Client: The target is a nucleotidyltransferase domain-containing protein.

Target sequence: MMKEGTVDPEVLEEIIRRIVACSNPEKIVLFGSGARGEMGPASDIDLLVIKSGEFDAGSLTEEIYMNLIGIGKAVDIIVISSLDMERFRNSPYFIVYPALQQGREVYHAGEVST

Starting minibinder: SRAERILELLERLRDESGEEQMRLIREIESELRKLSEEEPDYRNIERAFYNWVAMGKDPKGLESLIRLMRRFKEALQ

Here is the predicted structure of the unmutated complex.
């Protein structure tokens, strides 16, 4: 039985594949209405992309959005560094604190079954 | 077109601060909302712009938004 308000698993999988292909993140966290199963037809899919190493967050966000053209679903991308995540994971003032507390990890680098 | 207008406003934003910067930001938000209602892929740019404002309006981020808007306009023409 299809659950109303949840993210279509096939669509989410494709979004993740596109993000990983162009940004090689450490992990991706689904948050907001998608994580709570409360999505309406016009709701964004909210994703937090966490990446280690040196990168320009603006340029990376640009490439991610370009790779999502045509996916057929609105996606809200926030990119942060692993260092920022660790510095502020327990701080209510960090803009992505709710995502780190209530989000669901949908991708983690190195998840290979071998 | 609305996409062309938004791009022009973003480019003007490079050189503005204070009151005029905020006026441009409000106008860009309004135009992006309208464009997104008509062409859903642009909702991604609307969210990117909102996040840029919320995260401190850094100049490198604005240049990335301008490039993104140009690339979207070209790709969706």

Consultant: Every structure and outcome here is a computer prediction, with nothing measured in a lab.

Client: What does I6V+A54L do to the binder?

Consultant: It comes out ahead in the prediction and becomes the working design. Position 6, in helix 1, has no lasting contact with the target as isoleucine or valine. Position 54, in helix 3, only grazes the target's Ile95 as alanine or leucine. The contacts don't explain the gain, and neither edit can be credited alone.

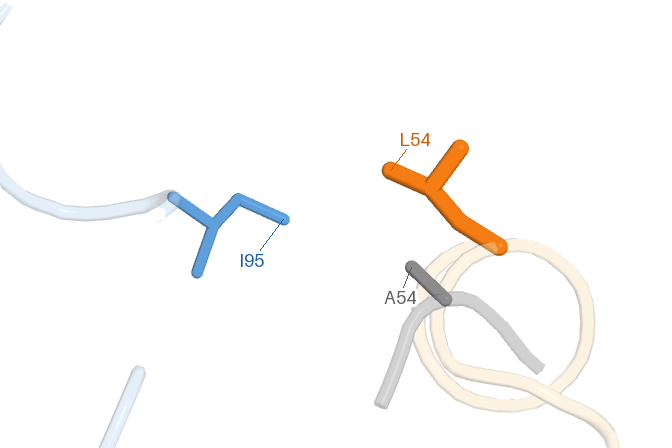
A54L beside the target's Ile95, with the old side chain gray, the new one orange and target residues blue. In every panel, a dashed line is a polar contact in that particular model; a bond that most other predictions lack is treated as absent in the text.

Client: And L68G, in helix 4?

Consultant: The modelled interaction gets much weaker. The binder's Leu68 rests against the target's Glu62, Tyr65 and Met66, whereas glycine just brushes Glu62. Removing the side chain probably leaves a hollow in the interface, and glycine also tends to loosen helices. Leucine stays.

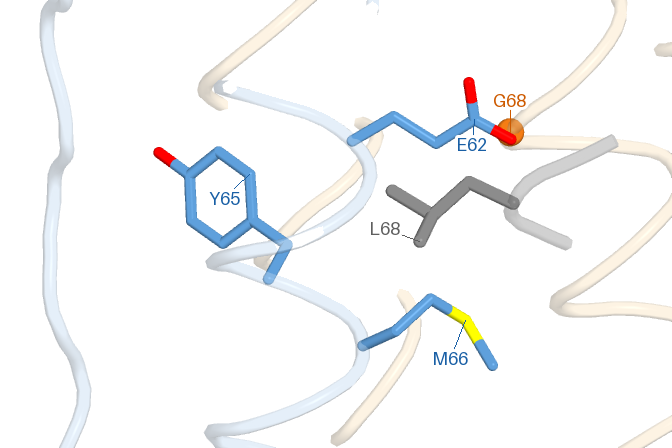
L68G with the target's Glu62, Tyr65 and Met66.

Client: How does N51I fare?

Consultant: It is a better predicted binder, so the working design takes it. In helix 3, Asn51 hydrogen-bonds to the target's Asp76, while isoleucine lies against both Asp76 and Ile78. Covering that nonpolar patch of strand seems worth more than the hydrogen bond. The binder's Asn44 also gains a bond to the backbone of the target's Lys73.

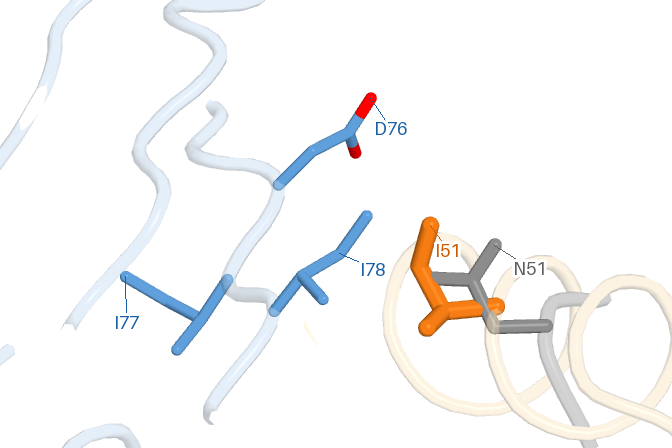
N51I with the target's Asp76, Ile77 and Ile78.

Client: What about M69F?

Consultant: It falls far behind in the prediction and is dropped. Neither side chain at this helix 4 position keeps contact with the target, yet the binder's Asn44 loses its bond to Lys73. The rigid ring may disturb how the binder's helices fit together, though the contacts don't establish that.

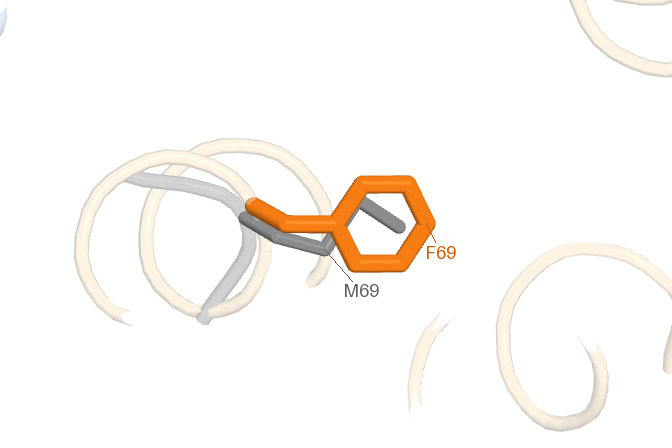
M69F, with no target residue close enough to draw.

Client: Suppose we take R47K+L68V?

Consultant: That is a much poorer predicted binder, with no reliable placement on the target. The binder's Arg47, in helix 3, had formed salt bridges with the target's Asp44 and Asp76. Lysine keeps the charge but lacks arginine's broad, forked tip, while valine has less reach than Leu68 toward the target's helix. Either could be responsible, and neither is kept.

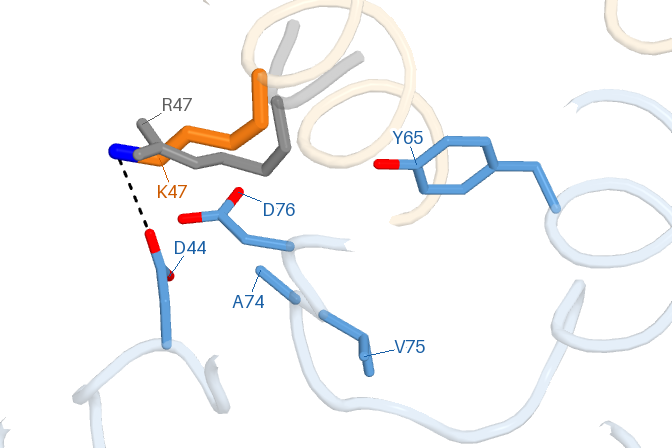
R47K with the target's Asp44, Tyr65, Ala74, Val75 and Asp76.

Client: What happens with L76V?

Consultant: Predicted binding weakens sharply, so leucine remains. Near the end of helix 4, Leu76 only skims the target's Ile69. Valine sits more firmly against it, but the binder's Asn44 loses its bond to Lys73. Valine suits helices less well, which might outweigh the closer contact.

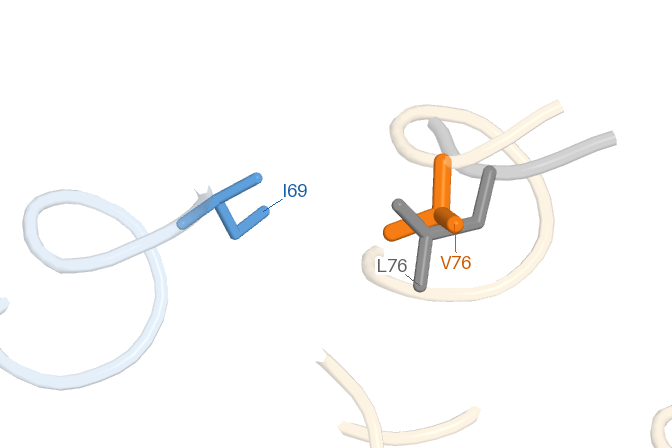
L76V with the target's Ile69.

Client: And next door, A75L?

Consultant: The design ends up well behind in the prediction and is set aside. Leucine presses on the target's Ile69, which alanine hardly reached, and the binder's Asp41 meets Ile69 too. But on helix 3, Asn44 loses its bond to Lys73 and Ile51 loses contact with the target's Asp76. Extra bulk here may tilt the binder away from the target's strand.

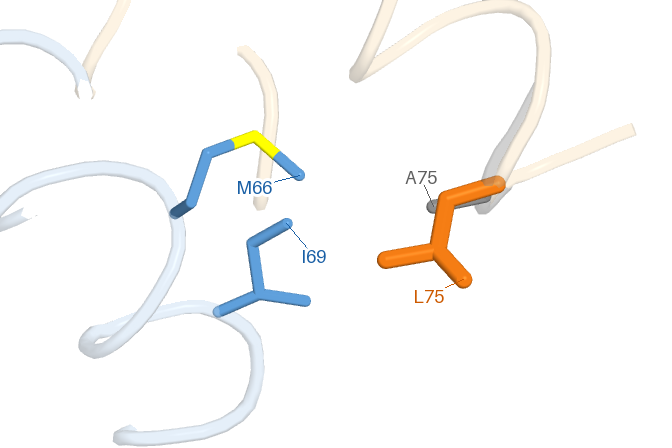
A75L with the target's Met66 and Ile69.

Client: What does R71W give?

Consultant: A far weaker modelled interaction, with no dependable binding position. The binder's Arg71, in helix 4, forms salt bridges with the target's Glu62 and Glu63 and leans on Met66. Tryptophan is bulky and uncharged, so it presumably cannot serve that acidic pair. Arginine is retained.

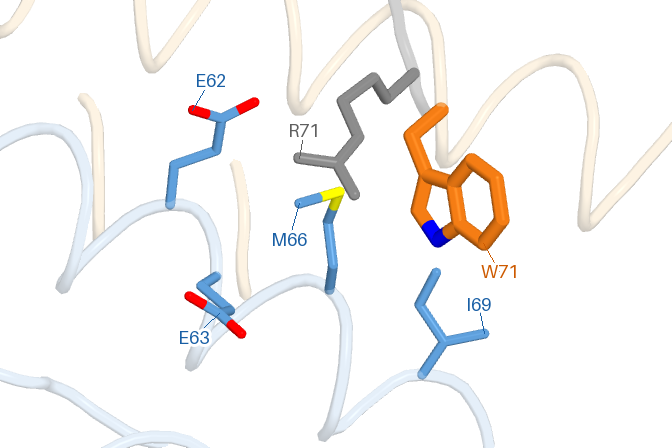
R71W with the target's Glu62, Glu63, Met66 and Ile69.

Client: How about N44D+I51N?

Consultant: This pair loses a lot of ground in the prediction and is discarded. The binder's Asn44, in helix 3, touches the target's Tyr65 and hydrogen-bonds to the backbone of Lys73 and Val75. Aspartate keeps the Tyr65 and Val75 contacts but loses Lys73, perhaps because it lacks the amide's hydrogen donor. Asn51 trades the Ile78 contact for its old bond to the target's Asp76, undoing an earlier gain, so the aspartate's share is uncertain.

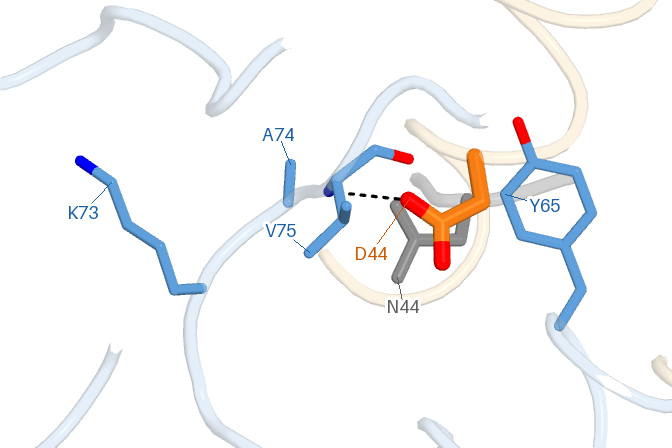
N44D with the target's Tyr65, Lys73, Ala74 and Val75.

Client: Where does I51V+R67W land?

Consultant: Far behind in the prediction, without a trustworthy arrangement of the complex. Valine is a carbon shorter than the binder's Ile51, which reached the target's Asp76 and Ile78. Tryptophan cannot make the salt bridge from Arg67, in helix 4, to the target's Glu62. The two effects can't be separated, and both edits are left out.

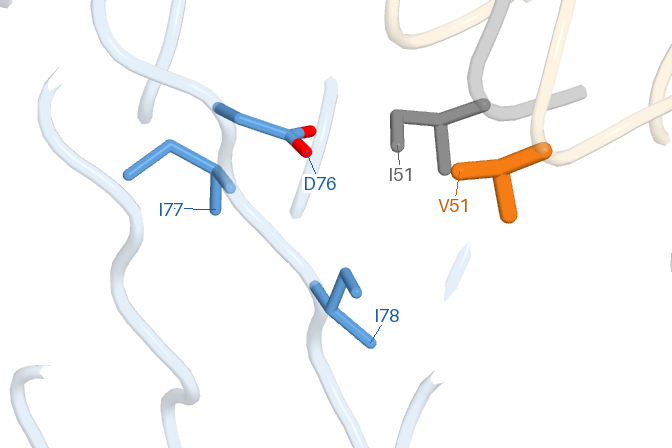
I51V with the target's Asp76, Ile77 and Ile78.

Client: What about N44S?

Consultant: The modelled interaction gets much weaker, so asparagine stays. Serine still touches the target's Tyr65, but both backbone bonds, to Lys73 and Val75, disappear, and the binder's Ala48 parts from Tyr65. Together with the aspartate result, this suggests the site needs both asparagine's length and its amide.

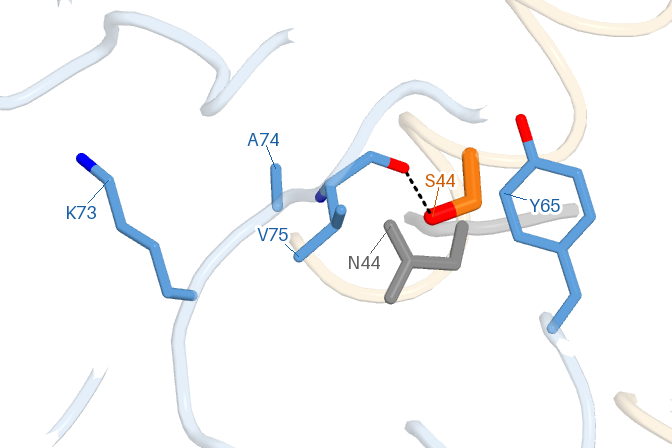
N44S with the target's Tyr65, Lys73, Ala74 and Val75.

Client: And R43M?

Consultant: It comes out ahead in the prediction and joins the working design. In helix 3, Arg43 had a salt bridge to the target's Asp44 and touched Ala74. Methionine gives up the bridge and lies along both Lys73 and Ala74. A flexible nonpolar chain apparently suits this loop, and the bridge may be dispensable because the binder's Arg47 already pairs with that aspartate.

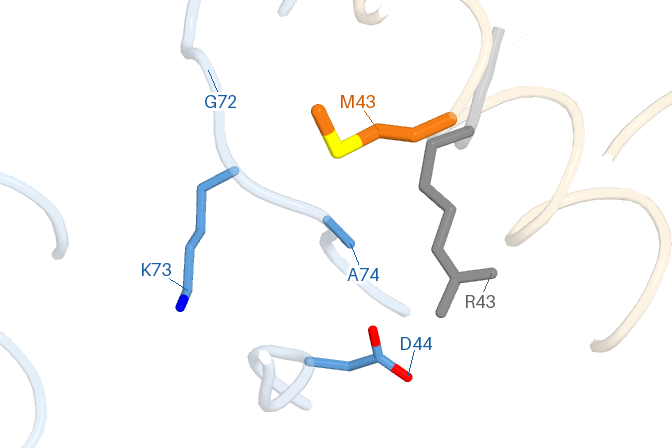
R43M with the target's Asp44, Gly72, Lys73 and Ala74.

Client: What comes of R14Q+E39Q?

Consultant: The prediction is about level, so the working design is unchanged. The binder's Arg14, in helix 1, and Glu39, in a loop, have no persistent contact with the target, nor do the glutamines replacing them.

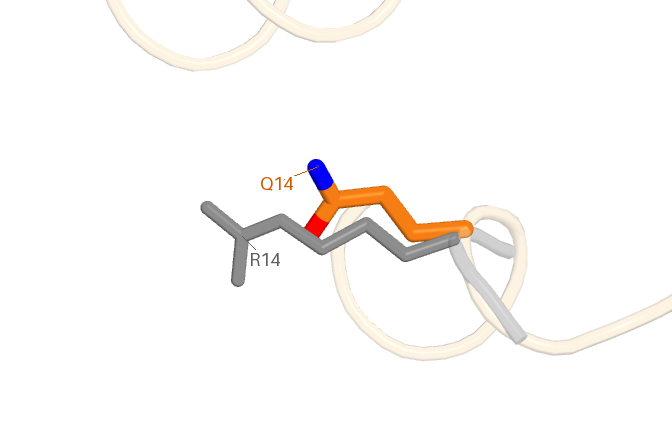
R14Q, with no target residue near enough to show.

Client: How does V6I+M43R compare?

Consultant: It is a far poorer predicted binder, and both reversals are rejected. Arg43 regains its bridge to the target's Asp44 but leaves Lys73. The binder's Asn44 loses its Lys73 bond, and Arg47 shifts from the target's Ala74 and Val75 toward Asp76. That fits the earlier preference for methionine, though position 6, still away from the interface, may contribute.

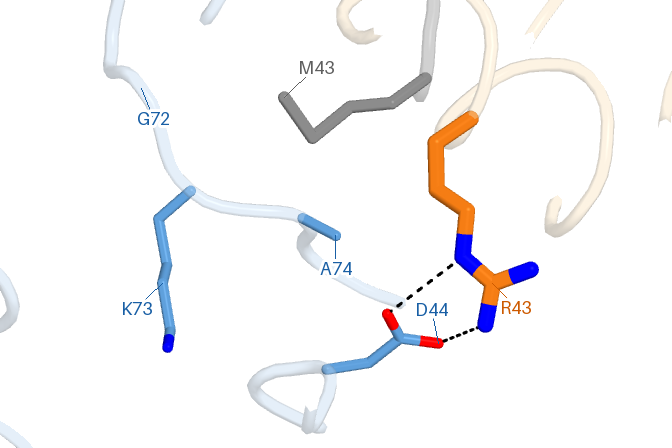
M43R with the target's Asp44, Gly72, Lys73 and Ala74.

Client: What about R47H+S64Y?

Consultant: Predicted binding drops steeply, and neither is adopted. Histidine replaces Arg47's salt bridges to the target's Asp44 and Asp76 with hydrogen bonds, and no longer reaches Ala74 or Val75. In helix 4, tyrosine keeps Ser64's contact with the target's Gly58 and adds a hydrogen bond to Asp56. Meanwhile, the binder's Met43 and Asn44 both let go of Lys73. The lost charge is a plausible cause, but tyrosine's bulk could also shift the binder.

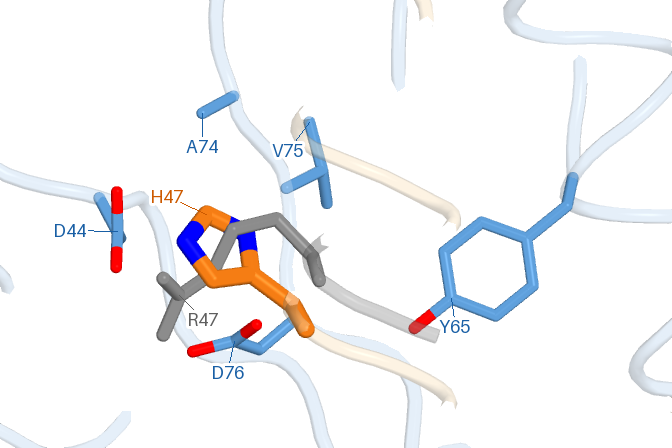
R47H with the target's Asp44, Tyr65, Ala74, Val75 and Asp76.

Client: And R47Y+R71N?

Consultant: The design trails badly in the prediction, with no convincing docked structure. Both replacements are neutral, so the binder's Arg47 bridges to the target's Asp44 and Asp76 cannot form, nor can those from Arg71 to Glu62 and Glu63. That likely costs an anchor on each helix, in unknown proportions. Both arginines stay.

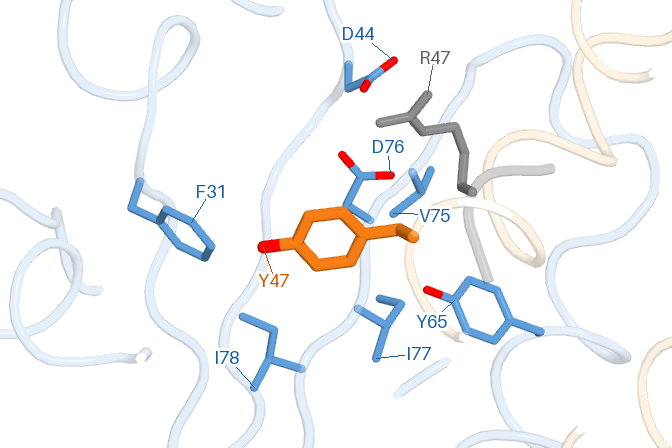
R47Y with the target's Phe31, Asp44, Tyr65, Val75, Asp76, Ile77 and Ile78.

Client: What does R14Q do alone?

Consultant: The modelled interaction is essentially unchanged, and the edit isn't carried forward. The binder's position 14 stays clear of the target with either side chain, so its charge seems to matter little.

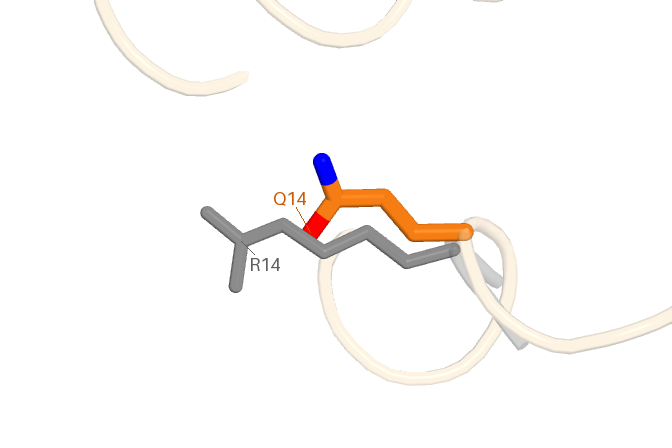
R14Q alone, with no target residue in drawing range.

Client: And L68K?

Consultant: It makes a much poorer predicted binder that finds no credible position on the target, so leucine stays. Although the target's Glu62 is nearby, the binder's Leu68 also covers Tyr65 and Met66, where lysine would probably bury a charge. As with glycine, the result points to a need for nonpolar bulk.

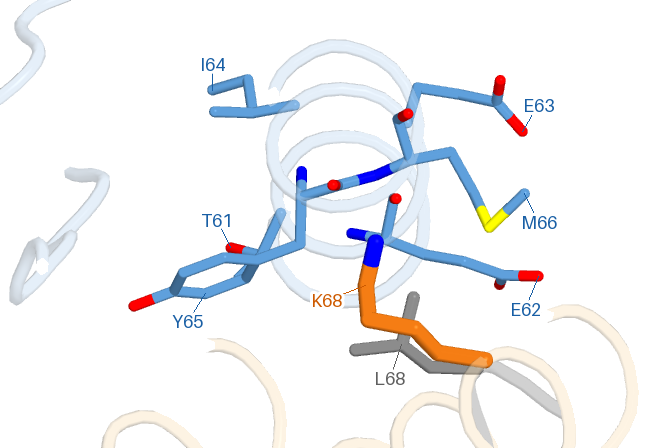
L68K laid onto the earlier design's pose, with the target's Thr61, Glu62, Glu63, Ile64, Tyr65 and Met66.

Client: Which design is best overall?

Consultant: The one carrying I6V+R43M+N51I+A54L. It is a far better predicted binder than the start, with a confidently modelled interface.

Final sequence: SRAERVLELLERLRDESGEEQMRLIREIESELRKLSEEEPDYMNIERAFYIWVLMGKDPKGLESLIRLMRRFKEALQ

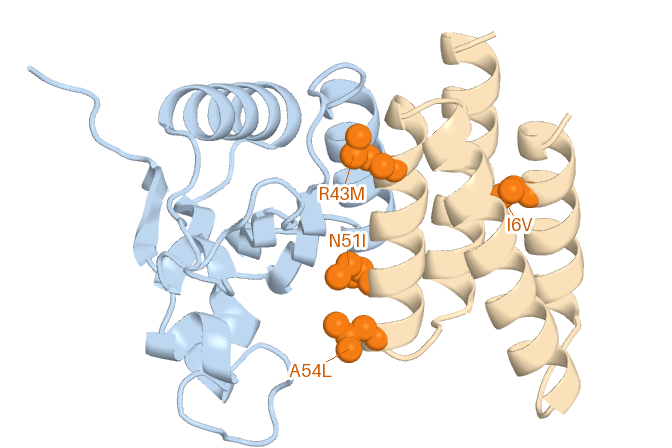
The final complex, with the target pale blue, the binder pale orange and side chains that differ from the start as orange spheres.

Client: So what does this target want from a binder?

Consultant: The predictions favor a nonpolar center flanked by positive charges, presented on helices 3 and 4. At the center, the binder's Leu68 and Phe72 cover the target's Tyr65 and Met66, although Phe72 is never varied. Arg71 and Arg67 meet the glutamates on the target's helix, and Arg47 spans its Asp44 and Asp76. The case for Arg47 and Arg67 rests on their contacts and on combined edits.

Along the target's loop and strand, the predictions favor asparagine at binder position 44 for backbone hydrogen bonds, methionine at 43 against Lys73 and Ala74, and isoleucine at 51 against Ile78. The binder's Leu54 and Met55 rest on the target's Ile95, though their individual value is untested.

They argue against glycine or lysine at binder position 68, shortening Asn44 and giving up the charge of Arg71. They also disfavor phenylalanine at 69, leucine at 75 and valine at 76, each of which comes with the loss of Asn44's bond to the target's Lys73. An added contact at the edge is no bargain in these models when the central ones loosen.